Side-chain replacements in a nanobody against transcription factor IIE alpha

A methionine near the end of a helix is the most distinctive residue of this site, offering a binder both a flexible hydrophobic side chain and a backbone available for hydrogen bonding. It belongs to the target, the alpha subunit of transcription initiation factor IIE from Halostagnicola, of which the sequence here may be one domain. All structures and binding effects below are computed, and none is measured.

Target sequence: MSTASHDRAVPEQAFSGVSELESSKAKLVYLALLVTEEATTTELQRMLDLPKLTLLPILTSLVHQDLAQCTEDGYACQ

Starting nanobody: QVQLQESGGGLVQPGGSLRLSCAASGSIDEILLMGWYRQAPGKQREQVATIFINGSTNYADSVKGRFTISRDNAKNTVYLQMNSLKPEDTAVYYCNAFVELGPGRDFLSWGQGTQVTVSS

Structure prediction before any mutation:
Amino acid sequence: MSTASHDRAVPEQAFSGVSELESSKAKLVYLALLVTEEATTTELQRMLDLPKLTLLPILTSLVHQDLAQCTEDGYACQ
Amino acid sequence: QVQLQESGGGLVQPGGSLRLSCAASGSIDEILLMGWYRQAPGKQREQVATIFINGSTNYADSVKGRFTISRDNAKNTVYLQMNSLKPEDTAVYYCNAFVELGPGRDFLSWGQGTQVTVSS
């Protein structure tokens, strides 16, 4: 087996990071990125039922806090 | 508050099947996300399967094709059907849910865990 696929563990400190976020929607977006590892803005909108006007500022904030990063195809959990 | 109750764990031979259930109770406005995680002794807790509000699912690579997450919205219950079980699936399985209790009020809840042991 490749060790990469068995190393998809979600670190416990990432879950503690959720409690540091101020808004319910920010927590939800961050949890979704933890689970998917990477997602496009459109995928997040559909999975979470959030409009872009709500989602984009959240994603920007997560990047500024070093909890997410921009990727070629979307956003990834950092 | 919100309580998650897991059931369905146990001892099974390799190649066997188990179905886990996780029922959410309490004053819940909406369940935003539910999932299953597992932790084997000496290892970090890892994501197994998640179901999102739109019904789409995400699985760890190690369980794809063998495990299926599903949800009964009327009962606030999520299930994990585990087929073709291997000794490496041995772990405590935890349910979680991110729920909304009212506008701007949310809670990330975890169950107590249920043991799954796959042994020949």

Numbering runs sequentially along each chain, without an antibody scheme. At the start, the binder's CDR1 loop lies against target Leu28, CDR2 covers target Val35 and Met47, and CDR3 reaches target Ser24, Lys27, Leu28 and Leu31. Framework residues help cover target Phe15. Each mutant is made from the running best, initially this nanobody.

1. The mutant has lysine in place of Glu30, a CDR1 residue with no stable target contact. The replacement is predicted to enhance affinity. Lys30 forms a salt bridge with target Asp49, so reversing the charge probably suits this acidic edge of the site, although contacts also change in the other loops. This mutant becomes the running best.

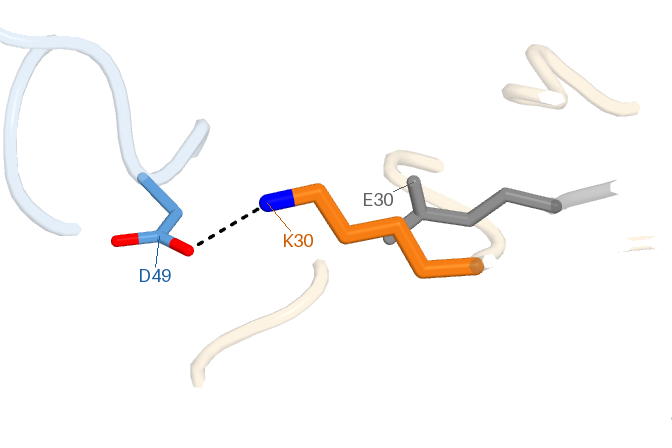
Lysine in place of Glu30 near target Asp49, with the old side chain gray, the new one orange and the target residue blue. In every panel, a dashed line is a polar contact in that particular model; some don't hold up in repeat predictions, and the text doesn't count them.

2. Leucine goes in place of Phe98, a CDR3 residue resting against target Ser24 and Leu28. The predicted outcome for binding is a large loss. Leu98 still meets target Lys27, Leu28 and Leu31, which suggests that hydrophobic contact alone is insufficient and that the broad, flat ring fits this helix better.

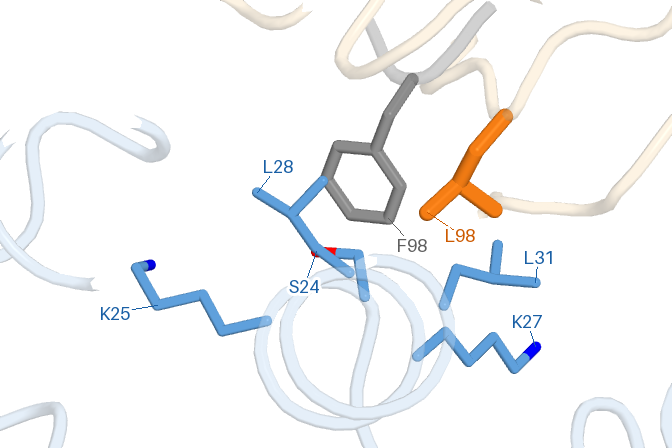
Leucine in place of Phe98, with target Ser24, Lys25, Lys27, Leu28 and Leu31.

3. Histidine in place of Phe98 puts a different ring at the position facing target Ser24 and Leu28. Against the running best, this mutant loses heavily on predicted affinity. The binder adopts a different pose, with His98 against target Val18 and Leu31. A smaller, more polar ring seems a poor match for the leucine-rich surface.

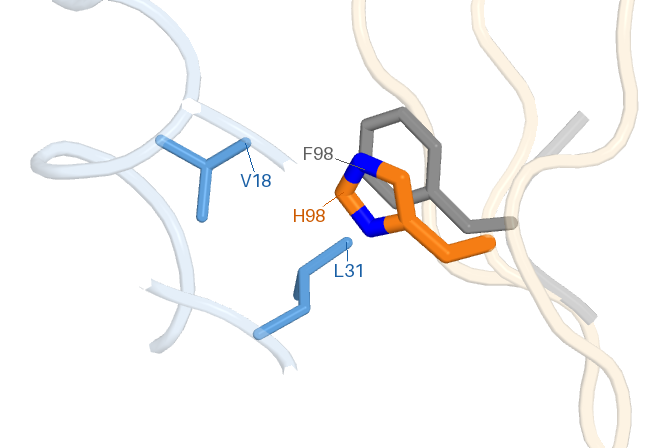
Histidine in place of Phe98, with target Val18 and Leu31 and the old binder laid onto the new pose.

4. Aspartate stands in place of Phe52, which lies in CDR2 against target Ala32, Met47 and Leu48. The replacement strongly disfavors modelled binding. No reliable pose emerges, so new contacts cannot be assigned. The likely cost is trading a large nonpolar ring for a charge that is hard to bury.

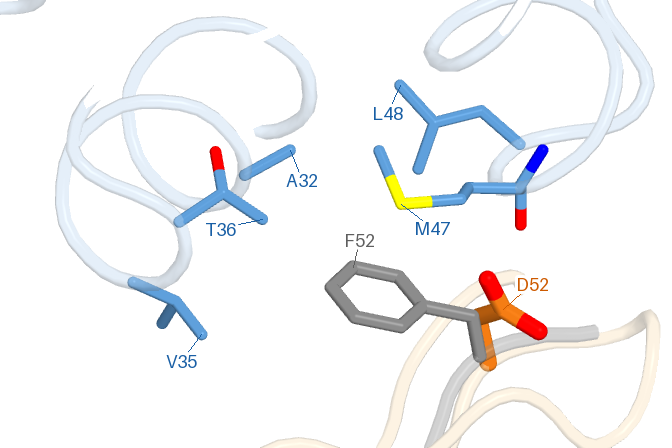
Aspartate in place of Phe52, laid onto the earlier pose beside target Ala32, Val35, Thr36, Met47 and Leu48.

5. This mutant combines threonine in place of Leu32, asparagine in place of Ile53 and serine in place of Phe98. Binder Leu32 and Phe98 both touch target Leu28, while Ile53 meets target Leu48 and Asp49 and shares a backbone hydrogen bond with target Met47. The computed consequence is that binding worsens greatly. The binder cannot be placed with confidence. Each replacement turns a hydrophobic contact residue polar, a plausible cause, but their shares cannot be separated.

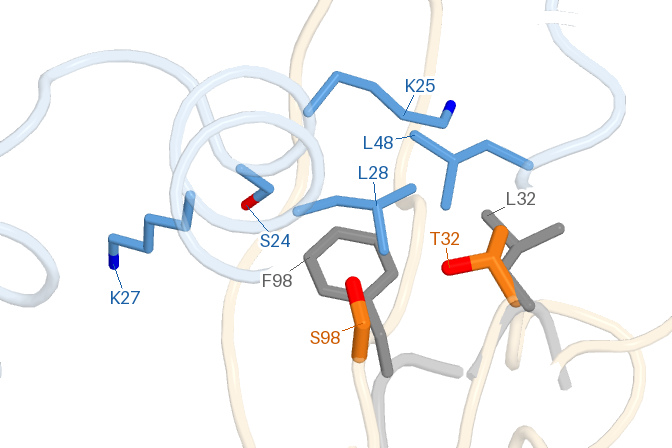
Serine in place of Phe98 and threonine in place of Leu32, laid onto the earlier pose beside target Ser24, Lys25, Lys27, Leu28 and Leu48.

6. Here glycine comes in place of Asn54, lysine in place of Asn58 and glycine in place of Arg105. In CDR2, Asn54 touches target Arg46 and Met47, and Asn58 touches target Val35 and hydrogen-bonds to target Arg8. Arg105 in CDR3 has no regular partner. With these replacements, predicted binding improves. The pose shifts: Gly54 makes a backbone hydrogen bond with target Met47, binder Ser56 settles against that methionine, Lys58 stays on target Val35, and Gly105 grazes target Ser24. Glycine may let CDR2 approach more closely, though no replacement is isolated. All three join Lys30 in the running best.

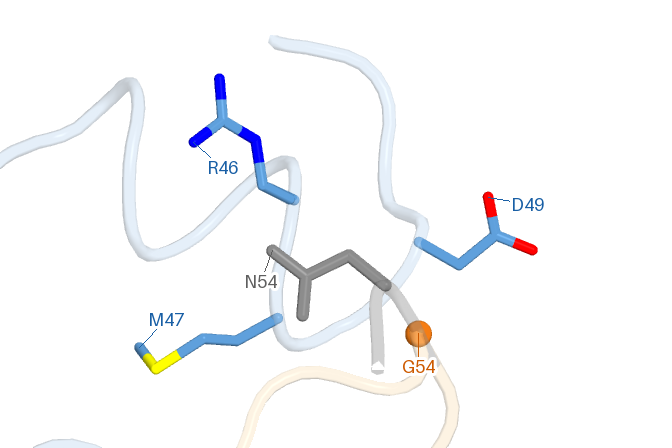
Glycine in place of Asn54, with target Arg46, Met47 and Asp49.

7. The mutant carries phenylalanine in place of Asp29 in CDR1, with aspartate in place of both Pro103 and Phe107 in CDR3. None of the old residues holds a target contact. The combination is predicted to be about neutral for affinity. The new residues find no partners either, which may be why little changes.

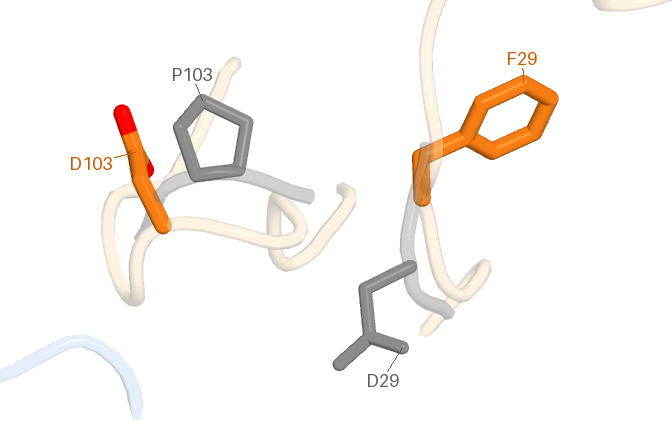
Phenylalanine in place of Asp29 and aspartate in place of Pro103, with no target residue close enough to draw.

8. Phenylalanine in place of Asp29 now appears alone, at a position with no lasting target contact. The computed outcome for binding is essentially no change. The ring also stays clear of the target, so it presumably has no surface to bury against. It is not carried forward.

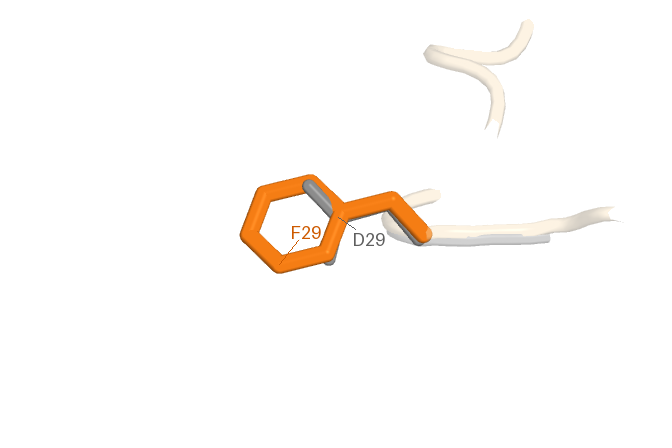
Phenylalanine in place of Asp29, with no target residue near enough to show.

9. Arginine in place of Gly55 accompanies glycine in place of Phe98 and valine in place of Leu108. Gly55 brushes target Met47, Phe98 now covers target Lys27, Leu28 and Leu31, and Leu108 meets target Phe15. Against the running best, the mutant loses by a wide margin on predicted affinity. Arg55 finds no partner, Gly98 and Val108 only skim the target, and binder Asp106 loses its hydrogen bond to target Ser24. Reduced hydrophobic bulk in CDR3 is a likely contributor.

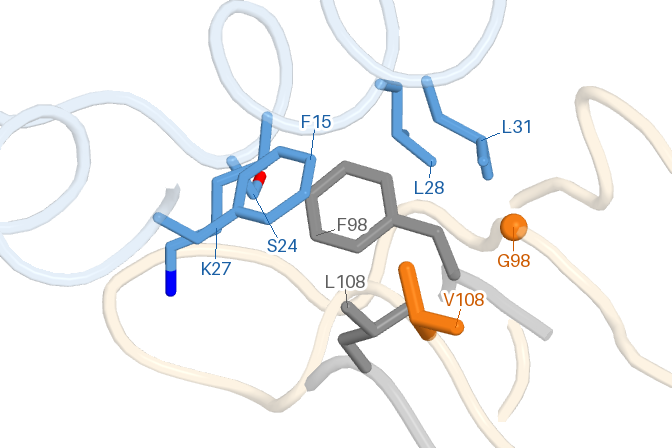
Glycine in place of Phe98 and valine in place of Leu108, with target Phe15, Ser24, Lys27, Leu28 and Leu31.

10. This mutant has glutamate in place of Lys30, lysine in place of Gly105 and proline in place of Asp106. In the running best, Lys30 no longer holds a steady contact and Gly105 grazes target Ser24, while Asp106 hydrogen-bonds to that serine and forms a salt bridge with target Lys27. Together the replacements disfavor modelled binding. Pro106 touches both target residues but makes neither polar bond, and contacts at binder positions 30 and 105 are unchanged. The lost bonds, a stiffer loop or the restored negative charge at 30 could each contribute.

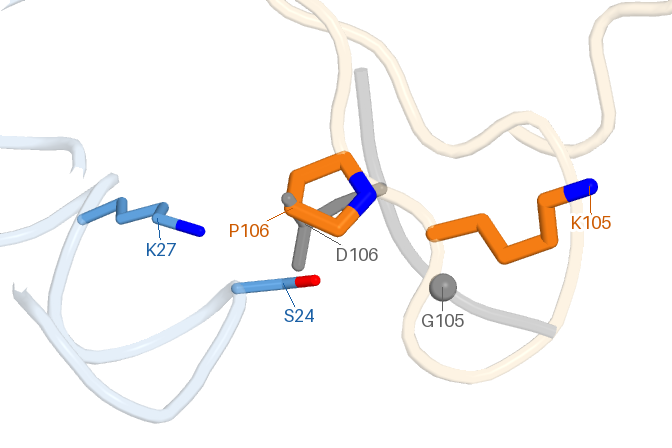
Proline in place of Asp106 and lysine in place of Gly105, with target Ser24 and Lys27.

11. Leucine goes in place of Phe52, asparagine in place of Gly54 and methionine in place of Phe98. Phe52 covers target Ala32, Val35 and Met47, Gly54 bonds to that methionine's backbone, and Phe98 covers target Lys27, Leu28 and Leu31. The predicted consequence is that binding worsens sharply. In a different pose, Leu52 spreads over the hydrophobic patch, Asn54 moves to target Leu28 and Met98 to target Leu34. The rings and the backbone bond may jointly set the binder's orientation.

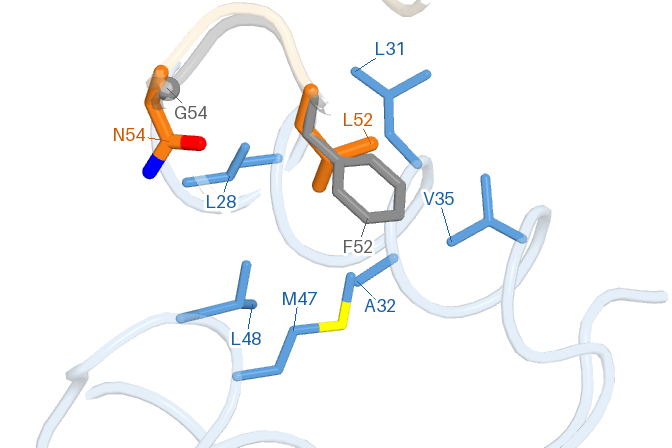
Leucine in place of Phe52 and asparagine in place of Gly54, with target Leu28, Leu31, Ala32, Val35, Met47 and Leu48 and the old binder laid onto the new pose.

12. CDR3 receives glutamate in place of Gly102, serine in place of Asp106 and aspartate in place of Phe107. Of the old residues, only Asp106 engages the target, at Ser24 and Lys27. With this set, computed binding is essentially unaffected. Ser106 keeps the hydrogen bond to target Ser24 without the salt bridge, and the other two make no stable contact. The salt bridge therefore seems dispensable in this combination. The running best stands.

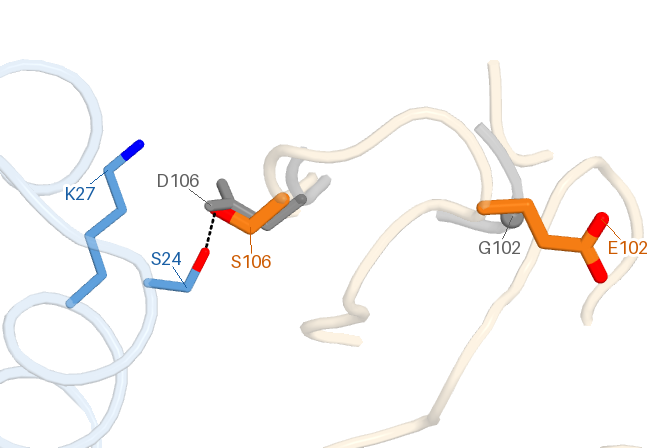
Serine in place of Asp106 and glutamate in place of Gly102, with target Ser24 and Lys27.

13. Aspartate in place of Phe107 is taken alone, removing a ring with no consistent target contact. The replacement is predicted to reduce affinity. Asp107 just reaches target Lys27, and binder Asp106 no longer lies snugly against that lysine. The loop may be disturbed, but the contacts do not explain why mutants 7 and 12 tolerate the same replacement.

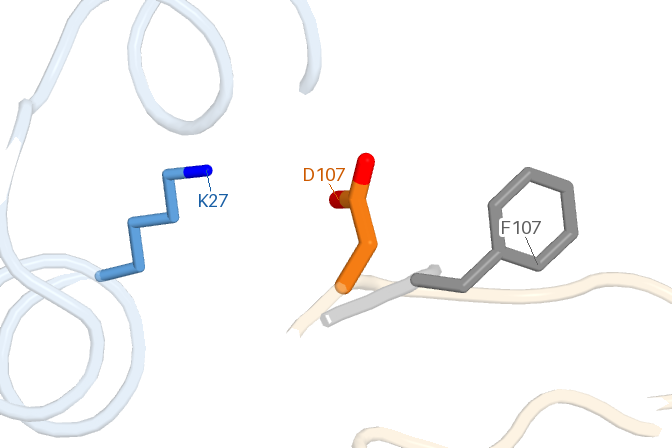
Aspartate in place of Phe107, with target Lys27.

14. CDR2 takes isoleucine in place of both Thr50 and Gly54, with tyrosine in place of Ser56. Thr50 touches target Val35, while Gly54 and Ser56 engage target Met47. The expected outcome for binding is a large loss. Ile50 and Tyr56 keep those partners, but the pose shifts, Ile54 trades the backbone bond for contact with target Leu48, and binder Phe52 leaves target Met47. The combined bulk probably crowds the loop.

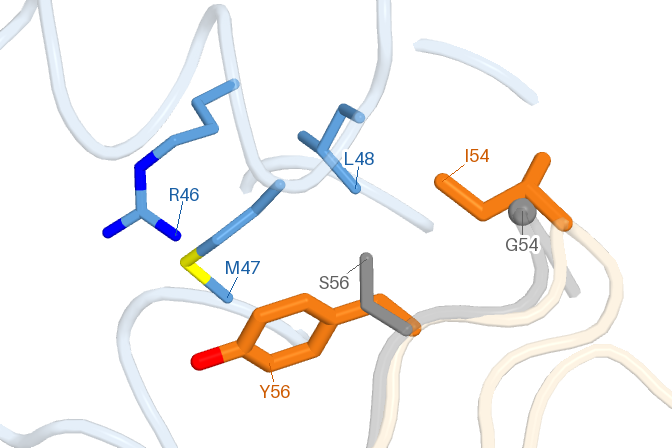
Isoleucine in place of Gly54 and tyrosine in place of Ser56, with target Arg46, Met47 and Leu48 and the old binder laid onto the new pose.

15. The mutant has tryptophan in place of Gly55, threonine in place of Ser56 and alanine in place of Phe98. Gly55 brushes target Met47, Ser56 rests on it, and Phe98 spans target Lys27, Leu28 and Leu31. Against the running best, it loses heavily on computed affinity. Thr56 retains the methionine contact, Trp55 finds no partner, and Ala98 scarcely reaches target Leu31. Binder Asp106 also loses contacts with target Ser24 and Lys27. A gap left by the ring would fit the other results at position 98, though it is not isolated here.

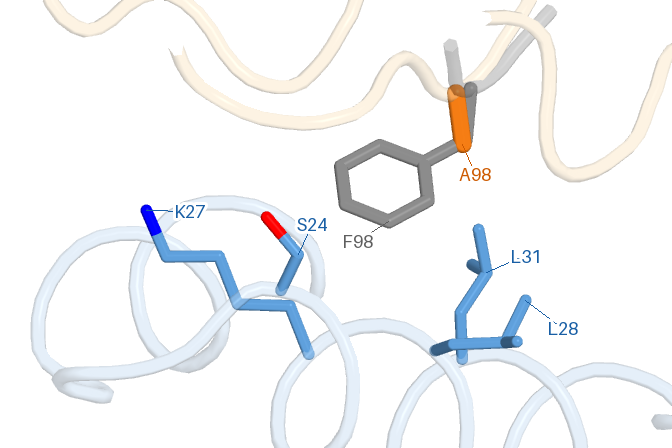
Alanine in place of Phe98, with target Ser24, Lys27, Leu28 and Leu31.

16. Isoleucine in place of Leu33 joins alanine in place of Asn96 and glutamate in place of Asp106. Leu33 in CDR1 meets target Leu28 and Leu31, Asn96 lightly touches target Phe15, and Asp106 bonds to target Ser24 and Lys27. The modelled consequence is that binding worsens. Ile33 keeps both leucine contacts and Glu106 both polar bonds, while Ala96 loses touch. Side-chain shape may matter, but such similar contacts give no clear explanation.

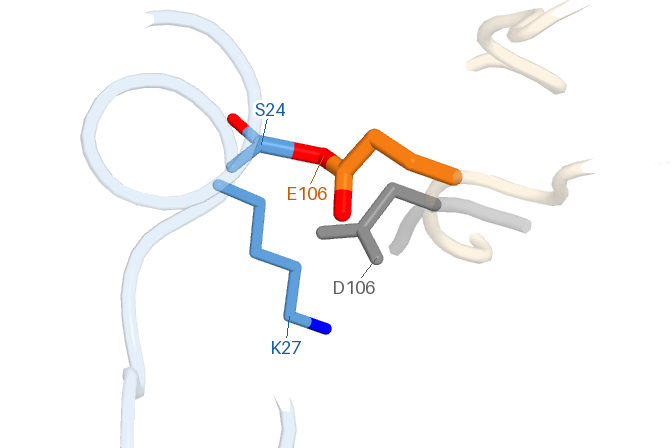
Glutamate in place of Asp106, with target Ser24 and Lys27.

17. The binder takes tryptophan in place of Leu32, tyrosine in place of Thr50 and glutamate in place of Ser56. The old residues touch target Leu28, Val35 and Met47, respectively. With these replacements, predicted binding suffers. Those contacts persist, Trp32 also reaches target Leu50, and Glu56 forms a salt bridge with target Arg46, but binder Lys58 leaves target Val35. Accommodating larger side chains may cost more than the added contacts return.

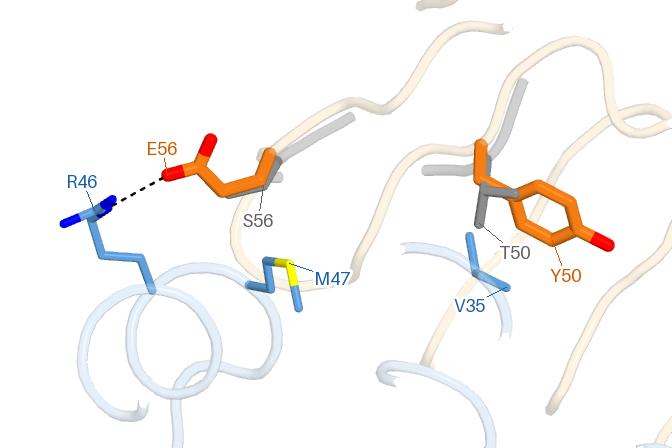
Glutamate in place of Ser56 and tyrosine in place of Thr50, with target Val35, Arg46 and Met47.

The overall best is mutant 6, carrying Lys30, Gly54, Lys58 and Gly105. It is predicted to bind better than the starting nanobody, and its interface is modelled with confidence.

Final sequence: QVQLQESGGGLVQPGGSLRLSCAASGSIDKILLMGWYRQAPGKQREQVATIFIGGSTKYADSVKGRFTISRDNAKNTVYLQMNSLKPEDTAVYYCNAFVELGPGGDFLSWGQGTQVTVSS

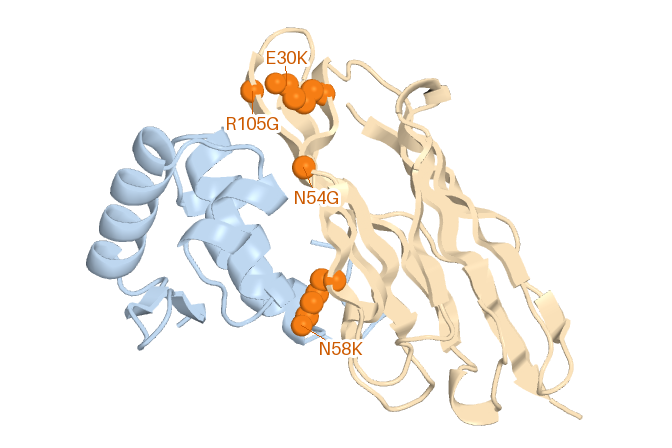
The whole final complex, with the target pale blue, the binder pale orange and the side chains that differ from the start as orange spheres.

The predictions favor a binder that covers this target's hydrophobic helical surface with two phenylalanines: Phe98 on target Lys27, Leu28 and Leu31, and Phe52 on target Ala32, Val35 and Met47. The evidence is firmest at 98, where neither leucine nor histidine serves. Around these rings, binder Leu32, Leu33 and Ile53 supply aliphatic contacts, while Leu108 and Trp110 cover target Phe15, although none of these is tested alone.

Near target Met47, the predictions favor a compact CDR2, with glycine at 54 making a backbone hydrogen bond and small residues at 50 and 56. At binder position 106, a short hydrogen-bonding side chain, aspartate or serine, appears to suit target Ser24. Both lessons rest on combined replacements. Lysine is favored over glutamate at binder position 30, even though its salt bridge does not persist in the final model.

The changes to avoid are shrinking either phenylalanine or making it polar, crowding CDR2 with large side chains, and introducing aspartate alone at binder position 107. An added contact or salt bridge does not by itself promise better predicted binding.